# Shaping a minibinder for a cytochrome b5 domain protein

A phenylalanine near the end of the target chain offers its aromatic ring to two strands of an 87-residue minibinder. The target is a cytochrome b5 heme-binding domain-containing protein from Mobilitalea sibirica. All structures and binding outcomes here are computed, and none has been measured.

Target sequence: MSHILNETQTKEAQLQVFTPQELAYYDGTEGKPIYVAVNNVVYDLSAAPAWVGGLHNGLIAGQDLTAQFRGCHQGVMDRLLKYPQAGFLRSEDI

Starting binder: GNFMSEAELRELGRRIAERLRRELDPESVEIRVERRDGRIYLYQLVVFRIGGRLIPSAAVLRSPDPERLEEKAVEILKEQYEFLRAQ

Predicted starting complex, target first:
């Protein structure tokens, strides 16, 4: 199963790299898109009913939620893969 | 700086992917390399197998120096893999 990038979803899209500050803009408020980062992959959850308004079970969009998703069942990760990947959280400059 | 052809960038990506497959045995790995804004961007897209779970992960490196990029790319993912395993 192709897991990180769907060729159809990303073939014509820019590979966007976000700082935490840039990611924070996409918090689902004021009509803004809903993005979250998990293991440095940024997912666009704008179409996710559970995330309307940028909140889901006390989790806040626009953030790196890796710690909050730690130890989750594979089904949770499979649900994330259904959504478009908007880019990646910045790692290191060398 | 460092001029690298598109073919050389693709070869760099292939070498990194081969090393990651050999050393970490991930479920999948995709390496993309592009030149953007005068820098080389390396996108490492990996699905790790850890404790019966599949963990999608990424690492993005920027470098003007392709010679250092390959070693750092492998190092970062090995460190990330070991961190996730220790959970």
């Amino acid at each position: 199963m192709s897991h990180i990038l769907n060729e159809t979803q990303t073939k014509e899209a820019q590979l966007q790299v976000f700082t935490p500050q840039e990611l924070a803009y996409y918090d689902g408020t004021e009509g803004k898109p809903i993005y979250v980062a998990v293991n440095n992959v940024v997912y666009d959850l704008s179409a996710a009913p559970a995330w309307v308004g940028g909140l889901h079970n006390g989790l806040i969009a626009g953030q790196d939620l890796t710690a909050q998703f730690r130890g989750c069942h594979q089904g949770v990760m499979d649900r994330l893969l259904k959504y478009p990947q908007a880019g990646f959280l910045r790692s290191e400059d060398i | 700086g460092n001029f690298m052809s598109e073919a050389e960038l693709r070869e760099l990506g292939r070498r990194i992917a081969e090393r990651l497959r050999r050393e970490l045995d991930p479920e999948s790995v995709e390496i993309r390399v592009e030149r953007r804004d005068g820098r080389i961007y390396l996108y490492q897209l990996v699905v790790f197998r850890i404790g019966g779970r599949l963990i999608p992960s990424a690492a993005v490196l920027r470098s003007p120096d392709p010679e250092r990029l390959e070693e750092k790319a492998v190092e970062i993912l090995k460190e990330q893999y070991e961190f996730l395993r220790a959970q």

Each step mutates the baseline, the best binder so far.

## V46M

Binder V46, on strand 2, has no steady target contact. Does methionine change the predicted hold?

Yes, the hold is far weaker. No reliable binding arrangement emerges, and the contacts do not explain why.

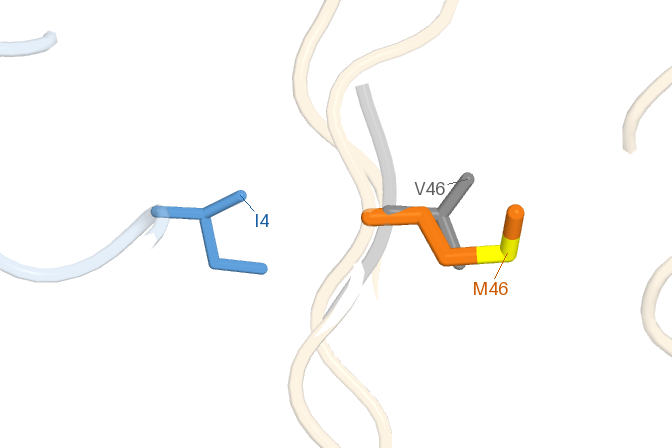
V46M near target I4, with the old side chain gray, the new one orange and target residues blue. Each close-up shows one of several predicted models, with close polar atoms joined by dashes; the discussion ignores those that don't recur across predictions.

## V60R

Binder V60, on strand 3, rests against target V17 and F88 and hydrogen-bonds through its backbone to target S91 and E92. Would V60R bind more weakly or more strongly?

Far more weakly, the prediction says, with no settled placement. A long, charged side chain probably fits this hydrophobic patch poorly.

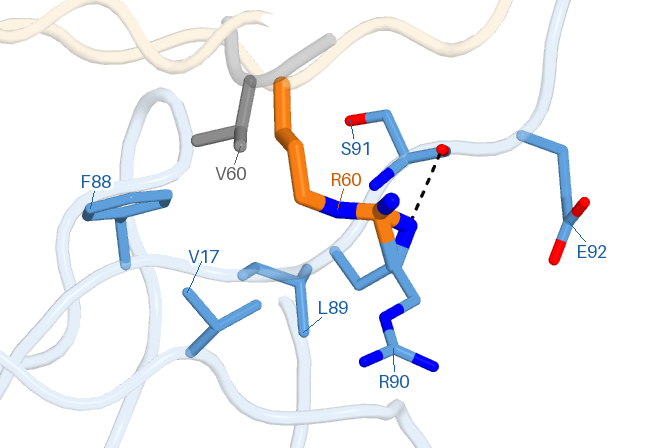
V60R with target V17, F88, S91 and E92.

## A58M

Binder A58, on strand 3, makes backbone hydrogen bonds to target N39 and N40 and touches target F88. Where should A58M rank in predicted binding?

Far below the baseline, and its docking is uncertain. Methionine may pry the paired backbones apart.

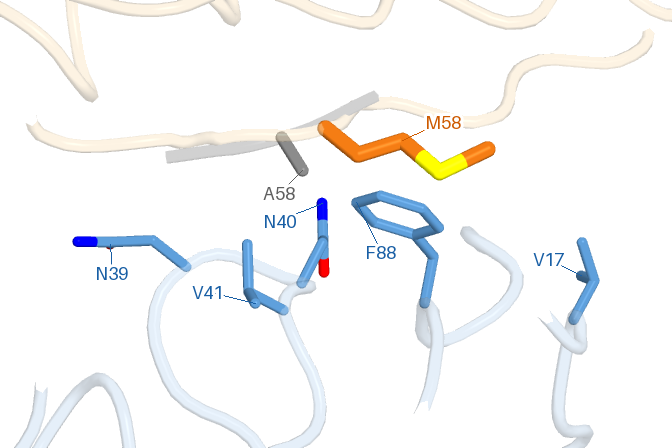
A58M with target N39, N40 and F88.

## E8D+Y43R+L54E+L77M

Binder Y43 touches target F88, binder L54 makes a backbone hydrogen bond to target Q74, and the binder's helical E8 and L77 lack steady contacts. What do these mutations do to predicted affinity?

They lower it, leaving no dependable complex. Adding charges at the interface may be responsible, but no mutation is isolated.

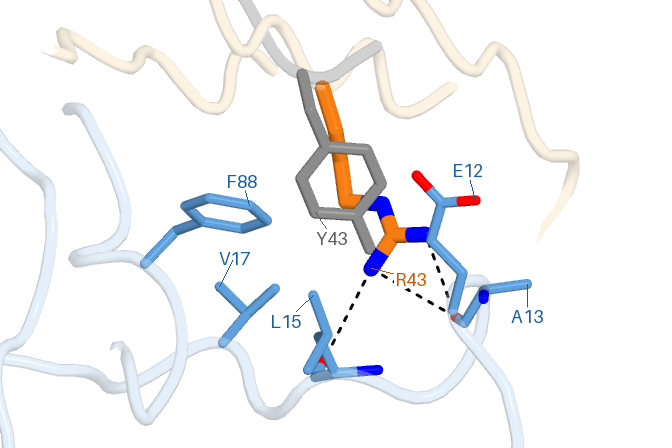
Y43R with target L15, V17 and F88.

## Y41F+L54Y+K72I+L84D

Binder L54 and K72 contact target Q74 and I94 respectively, while binder Y41 and L84 graze target V17 and N39. True or false: this variant is expected to outbind the baseline?

False, it is expected to do far worse. Its placement is unresolved, so contacts cannot identify a cause.

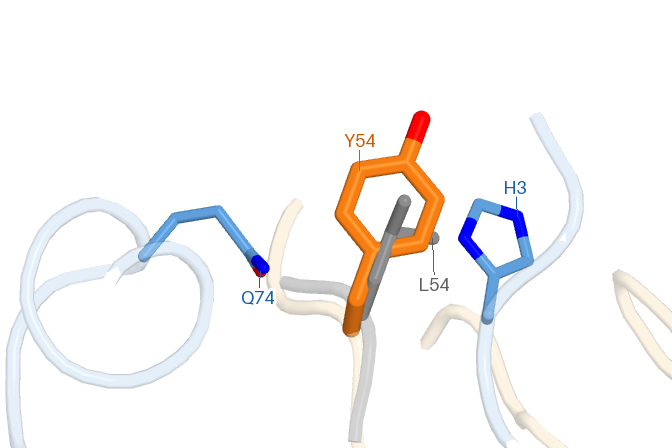
L54Y overlaid on the earlier pose, with target H3 and Q74.

## L61F

Binder L61, on strand 3, leans on target E92. Would L61F bind less well?

Yes, far less well in the prediction, with no convincing fit. The rigid ring may be too bulky beside the target's tail.

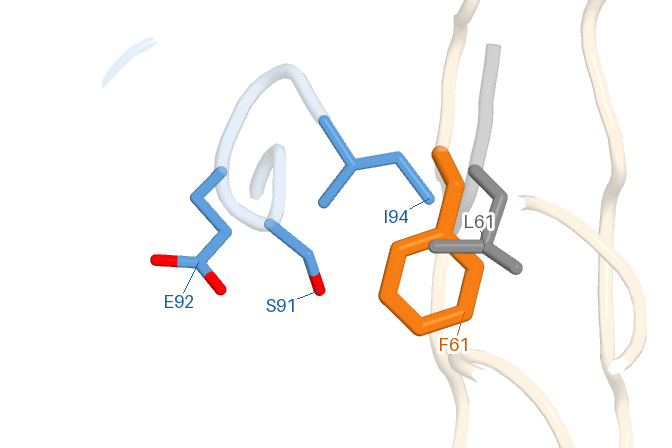
L61F with target S91, E92 and I94.

## V60K

Binder V60 covers target V17 and F88. Does swapping in lysine alter the modelled grip?

Yes, it loosens greatly, and docking becomes unreliable. As with arginine, length and charge seem ill suited to this nonpolar spot.

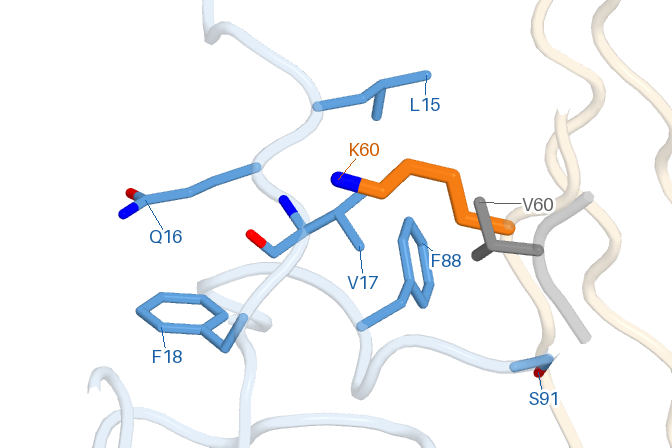
V60K overlaid on the earlier pose, with target V17, F88 and S91.

## Y43R+L45D+S57L+L69A

Binder Y43 and L45 meet target F88, binder S57 skims target N39 and V41, and binder L69 touches target I94. Would this variant bind more weakly or more strongly?

Far more weakly, by computation, with no clear placement. Putting charges against target F88 is a plausible cause, though the other mutations may contribute.

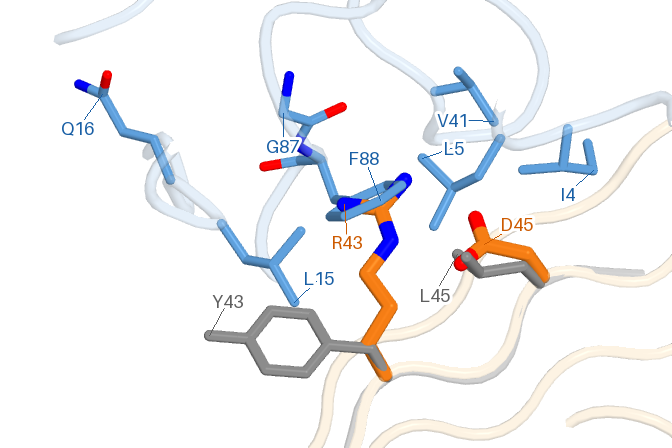
Y43R+L45D overlaid on the earlier pose, with target L5, L15 and F88.

## L61I

Binder L61 lies against target E92. How should L61I rank in predicted binding?

Above the baseline, so it is carried forward. Binder I61 touches both target E92 and I94. Binder V60 gains backbone pairing with target S91 and binder K72 reaches target E92, while binder P56 leaves target M77. Unlike phenylalanine, isoleucine keeps leucine's size, and its branching near the backbone probably steadies the strand.

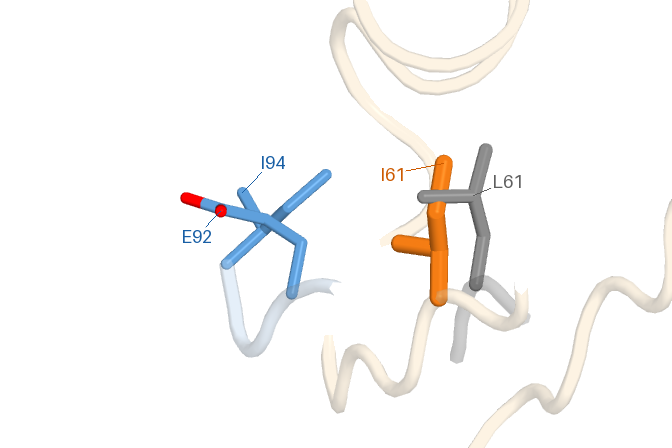
L61I with target E92 and I94.

## P64A

Binder P64, in a loop, just brushes target I94. What does alanine do to expected affinity?

It lowers it, and the complex is poorly defined. Proline's rigidity may help shape the loop after strand 3.

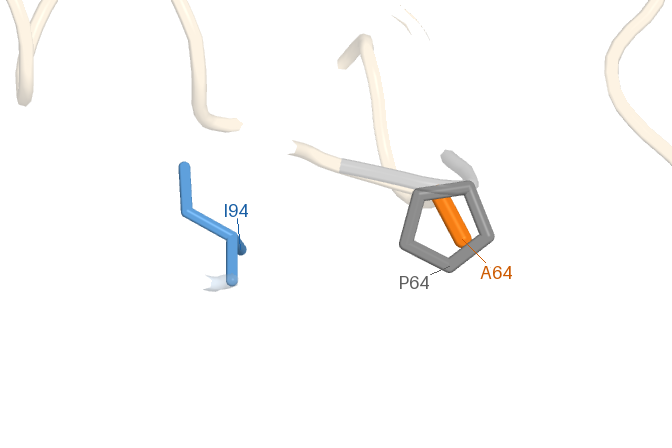
P64A overlaid on the earlier pose, with target I94.

## V60I

Binder V60 touches target V17 and F88 and now pairs backbones with target S91 and E92. True or false: V60I would outperform the baseline?

False, predicted binding is far worse, with no trustworthy placement. Isoleucine, lysine and arginine are all larger than valine, suggesting that space matters even without charge.

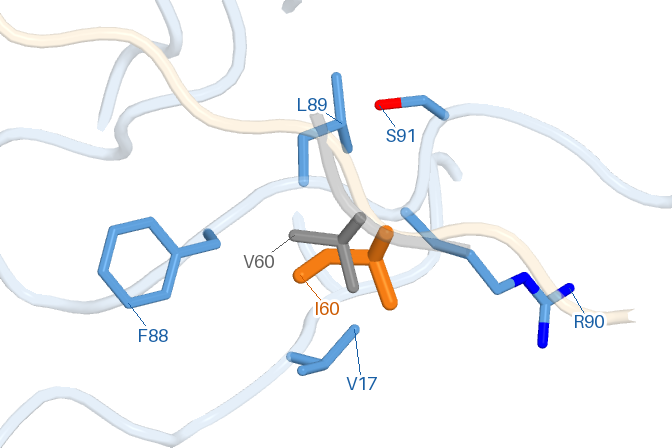
V60I with target V17, F88 and S91.

## Q80H

Binder Q80, on helix 2, grazes target N40. Would Q80H bind less well?

Yes, it is predicted to bind far less well. Its docking is uncertain, and so faint a contact does not explain the loss.

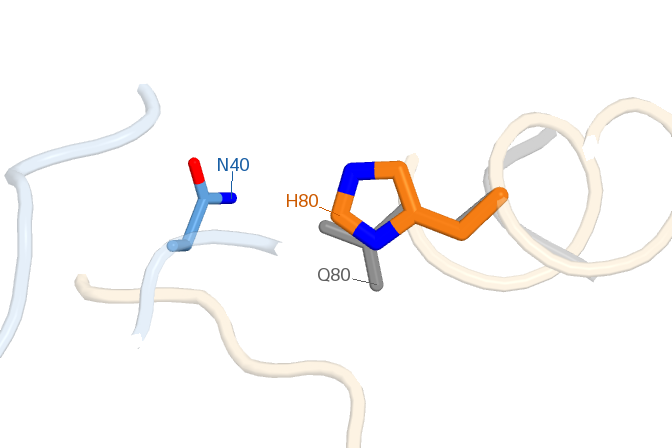
Q80H overlaid on the earlier pose, with target N40.

## R39K+L45D+A58Q+Q80S

Binder L45 touches target L5 and F88, binder A58 pairs with target N39, binder Q80 skims target N40, and binder R39 has no steady contact. Do these mutations change the computed hold?

Yes, it weakens sharply, and no dependable arrangement remains. Charge at binder position 45 and bulk at 58 echo earlier losses, but their effects cannot be separated here.

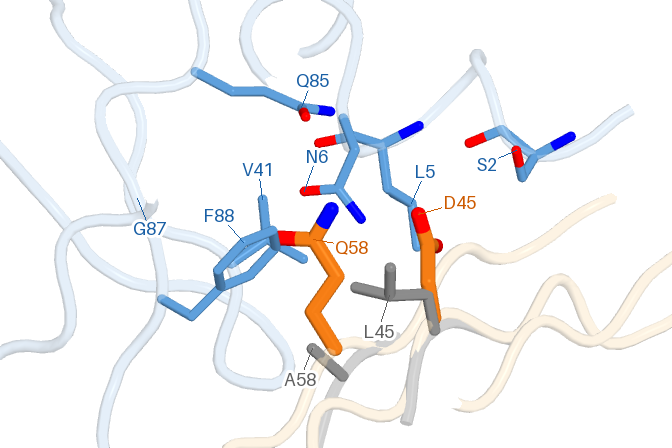
A58Q+L45D overlaid on the earlier pose, with target L5, V41 and F88.

## R36Y

Binder R36, on strand 1, hydrogen-bonds to the backbone of target L15. Would tyrosine make binding weaker or stronger?

Far weaker, as modelled, with placement in doubt. Tyrosine probably cannot reproduce arginine's flexible reach to that backbone.

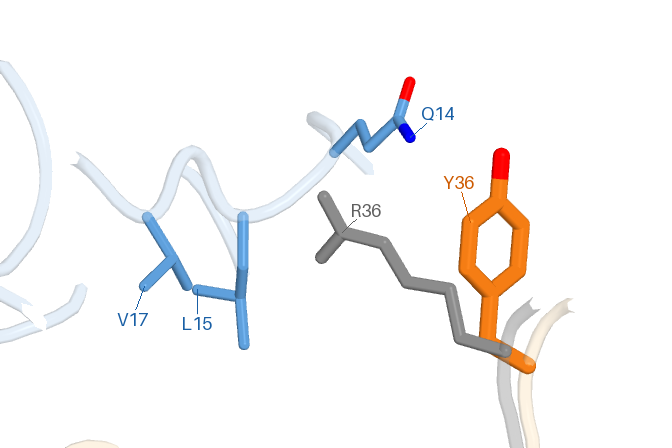
R36Y overlaid on the earlier pose, with target Q14, L15 and V17.

## R32N+V47Y+F83Q+Q87E

Binder V47 touches target I4, binder F83 and Q87 touch target R70, and binder R32 lacks a steady contact. Where should this variant rank in predicted binding?

About level with the baseline, and it is not kept. Binder Y47 hydrogen-bonds to target Q85, and binder N32 brushes target L15. Target R70 stays against binder E87 but scarcely meets binder Q83. Gains and losses may cancel.

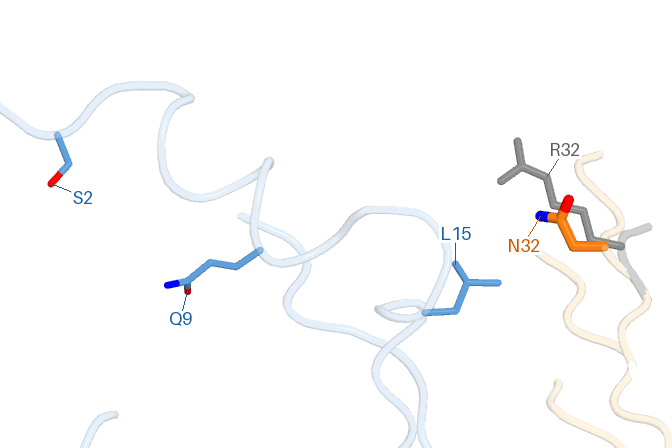
R32N with target S2, Q9 and L15.

## Y43E+Q80H+F83W+Q87W

Binder Y43 now rests on target L15 and V17, binder Q80 grazes target N40, and binder F83 and Q87 meet target R70. What does this combination do to predicted affinity?

It raises it, and this becomes the baseline. The binder shifts, setting its W83 against target V38, N39, F69 and R70, its W87 against target Q74, and its H80 against target N39. Its E43 only skims target V17.

Binder R53 gains a salt bridge to target D78 and binder I55 meets target L81, while binder V60 loses contact with target F88 and some backbone hydrogen bonding. The broad tryptophan rings may bury more surface, though no mutation can be credited alone. Q80H was harmful by itself, so its effect seems to depend on context.

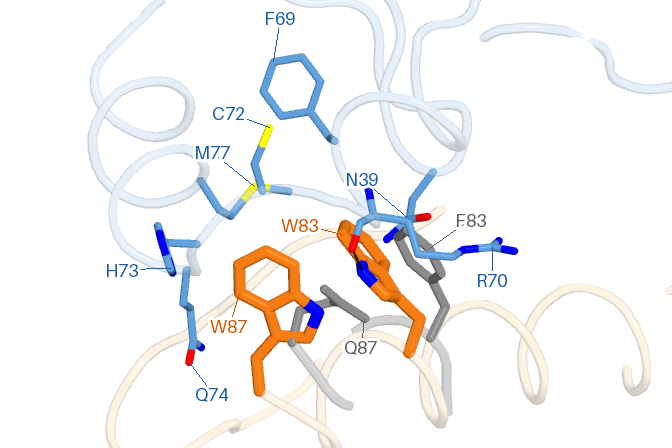
F83W+Q87W, the old binder overlaid on the new pose, with target N39, F69, R70 and Q74.

## I50A

Binder I50, on strand 2, has no steady target contact. True or false: I50A is expected to outbind the baseline?

True, and it is carried forward. Binder A50 has no steady contact either, but binder H80 gains target N40 while binder I55 leaves target L81. The benefit is presumably indirect.

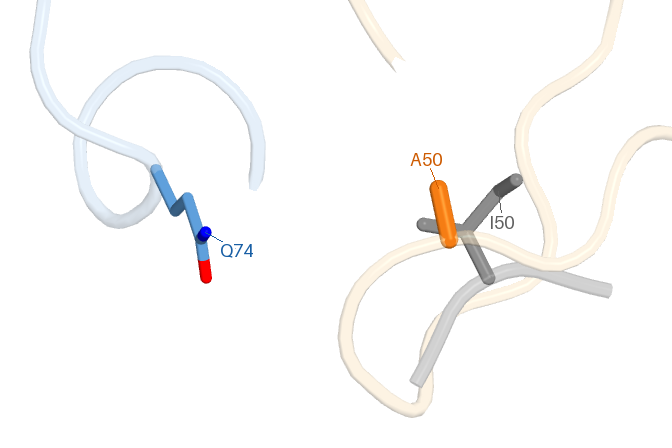
I50A with target Q74.

## H80N

Binder H80 nestles against target N39 and N40, with a backbone hydrogen bond to the former. Would H80N bind less well?

Yes, far less well by prediction. Binder N80 keeps only its packing against target N39, and binder W83 loses target V38 and F69. In this shifted arrangement, histidine may help seat the nearby tryptophan.

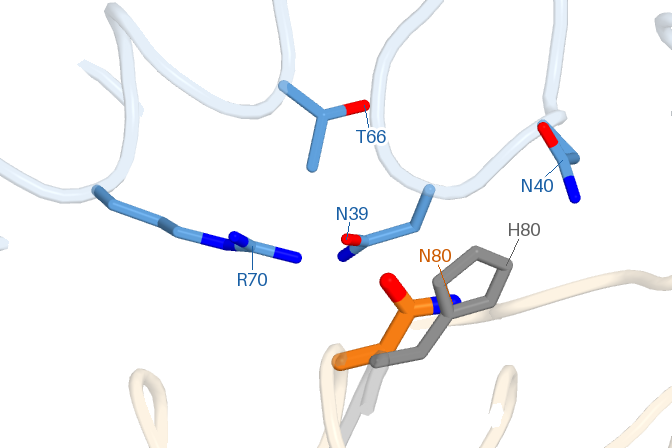
H80N with target N39, N40, T66 and R70.

## L69V

Binder L69, on helix 2, now only brushes target I94. Does valine change the predicted hold?

Not really, and the baseline stays. Binder V69 has no steady contact, suggesting that the light touch contributes little.

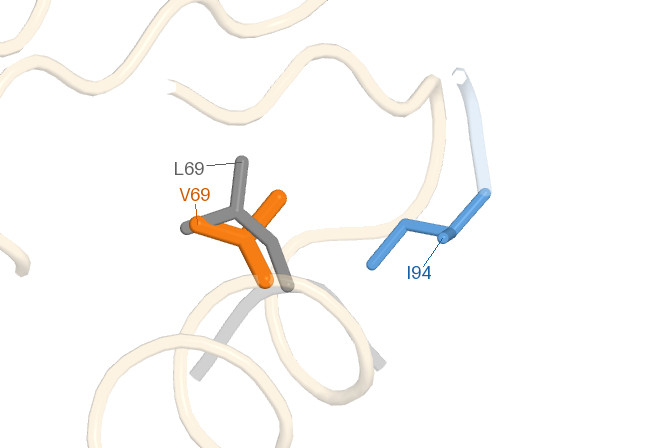
L69V with target I94.

## The best design

The best design carries Y43E+I50A+L61I+Q80H+F83W+Q87W. It is predicted to bind far better than the starting binder, with a confidently modelled interface.

Final binder: GNFMSEAELRELGRRIAERLRRELDPESVEIRVERRDGRIYLEQLVVFRAGGRLIPSAAVIRSPDPERLEEKAVEILKEHYEWLRAW

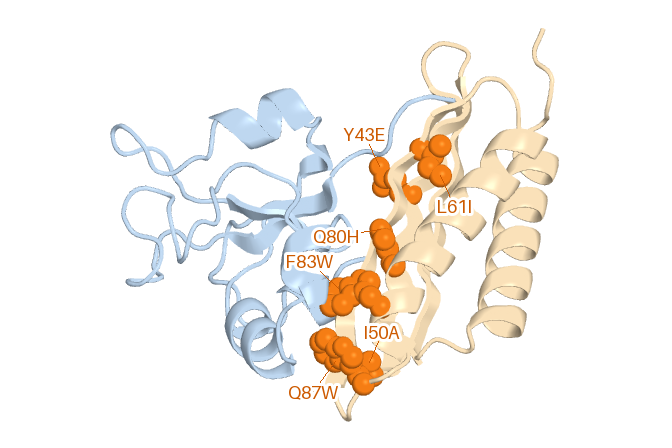
The final complex, with the target pale blue, the binder pale orange and the mutated side chains as orange spheres.

## What does this target want from a binder?

The predictions favor a binder strand that pairs with the backbone of target N39 and S91 and carries compact side chains: alanine at 58, valine at 60 and isoleucine at 61. Binder L45 and A58 give target F88 a nonpolar cover, and binder P56 lies against target L5, V41 and L81.

They also favor a group of rings, binder H80, W83 and W87, spanning target N39, F69, R70 and Q74. Around these contacts, binder R53, R62 and K72 form modelled salt bridges with target D78, D93 and E92 respectively.

On the binder, the predictions argue against larger residues at 58 or 60, phenylalanine at 61, asparagine in place of H80, and the mutations R36Y and P64A. Aspartate at 45 also looks unfavorable, though it appears only alongside other mutations.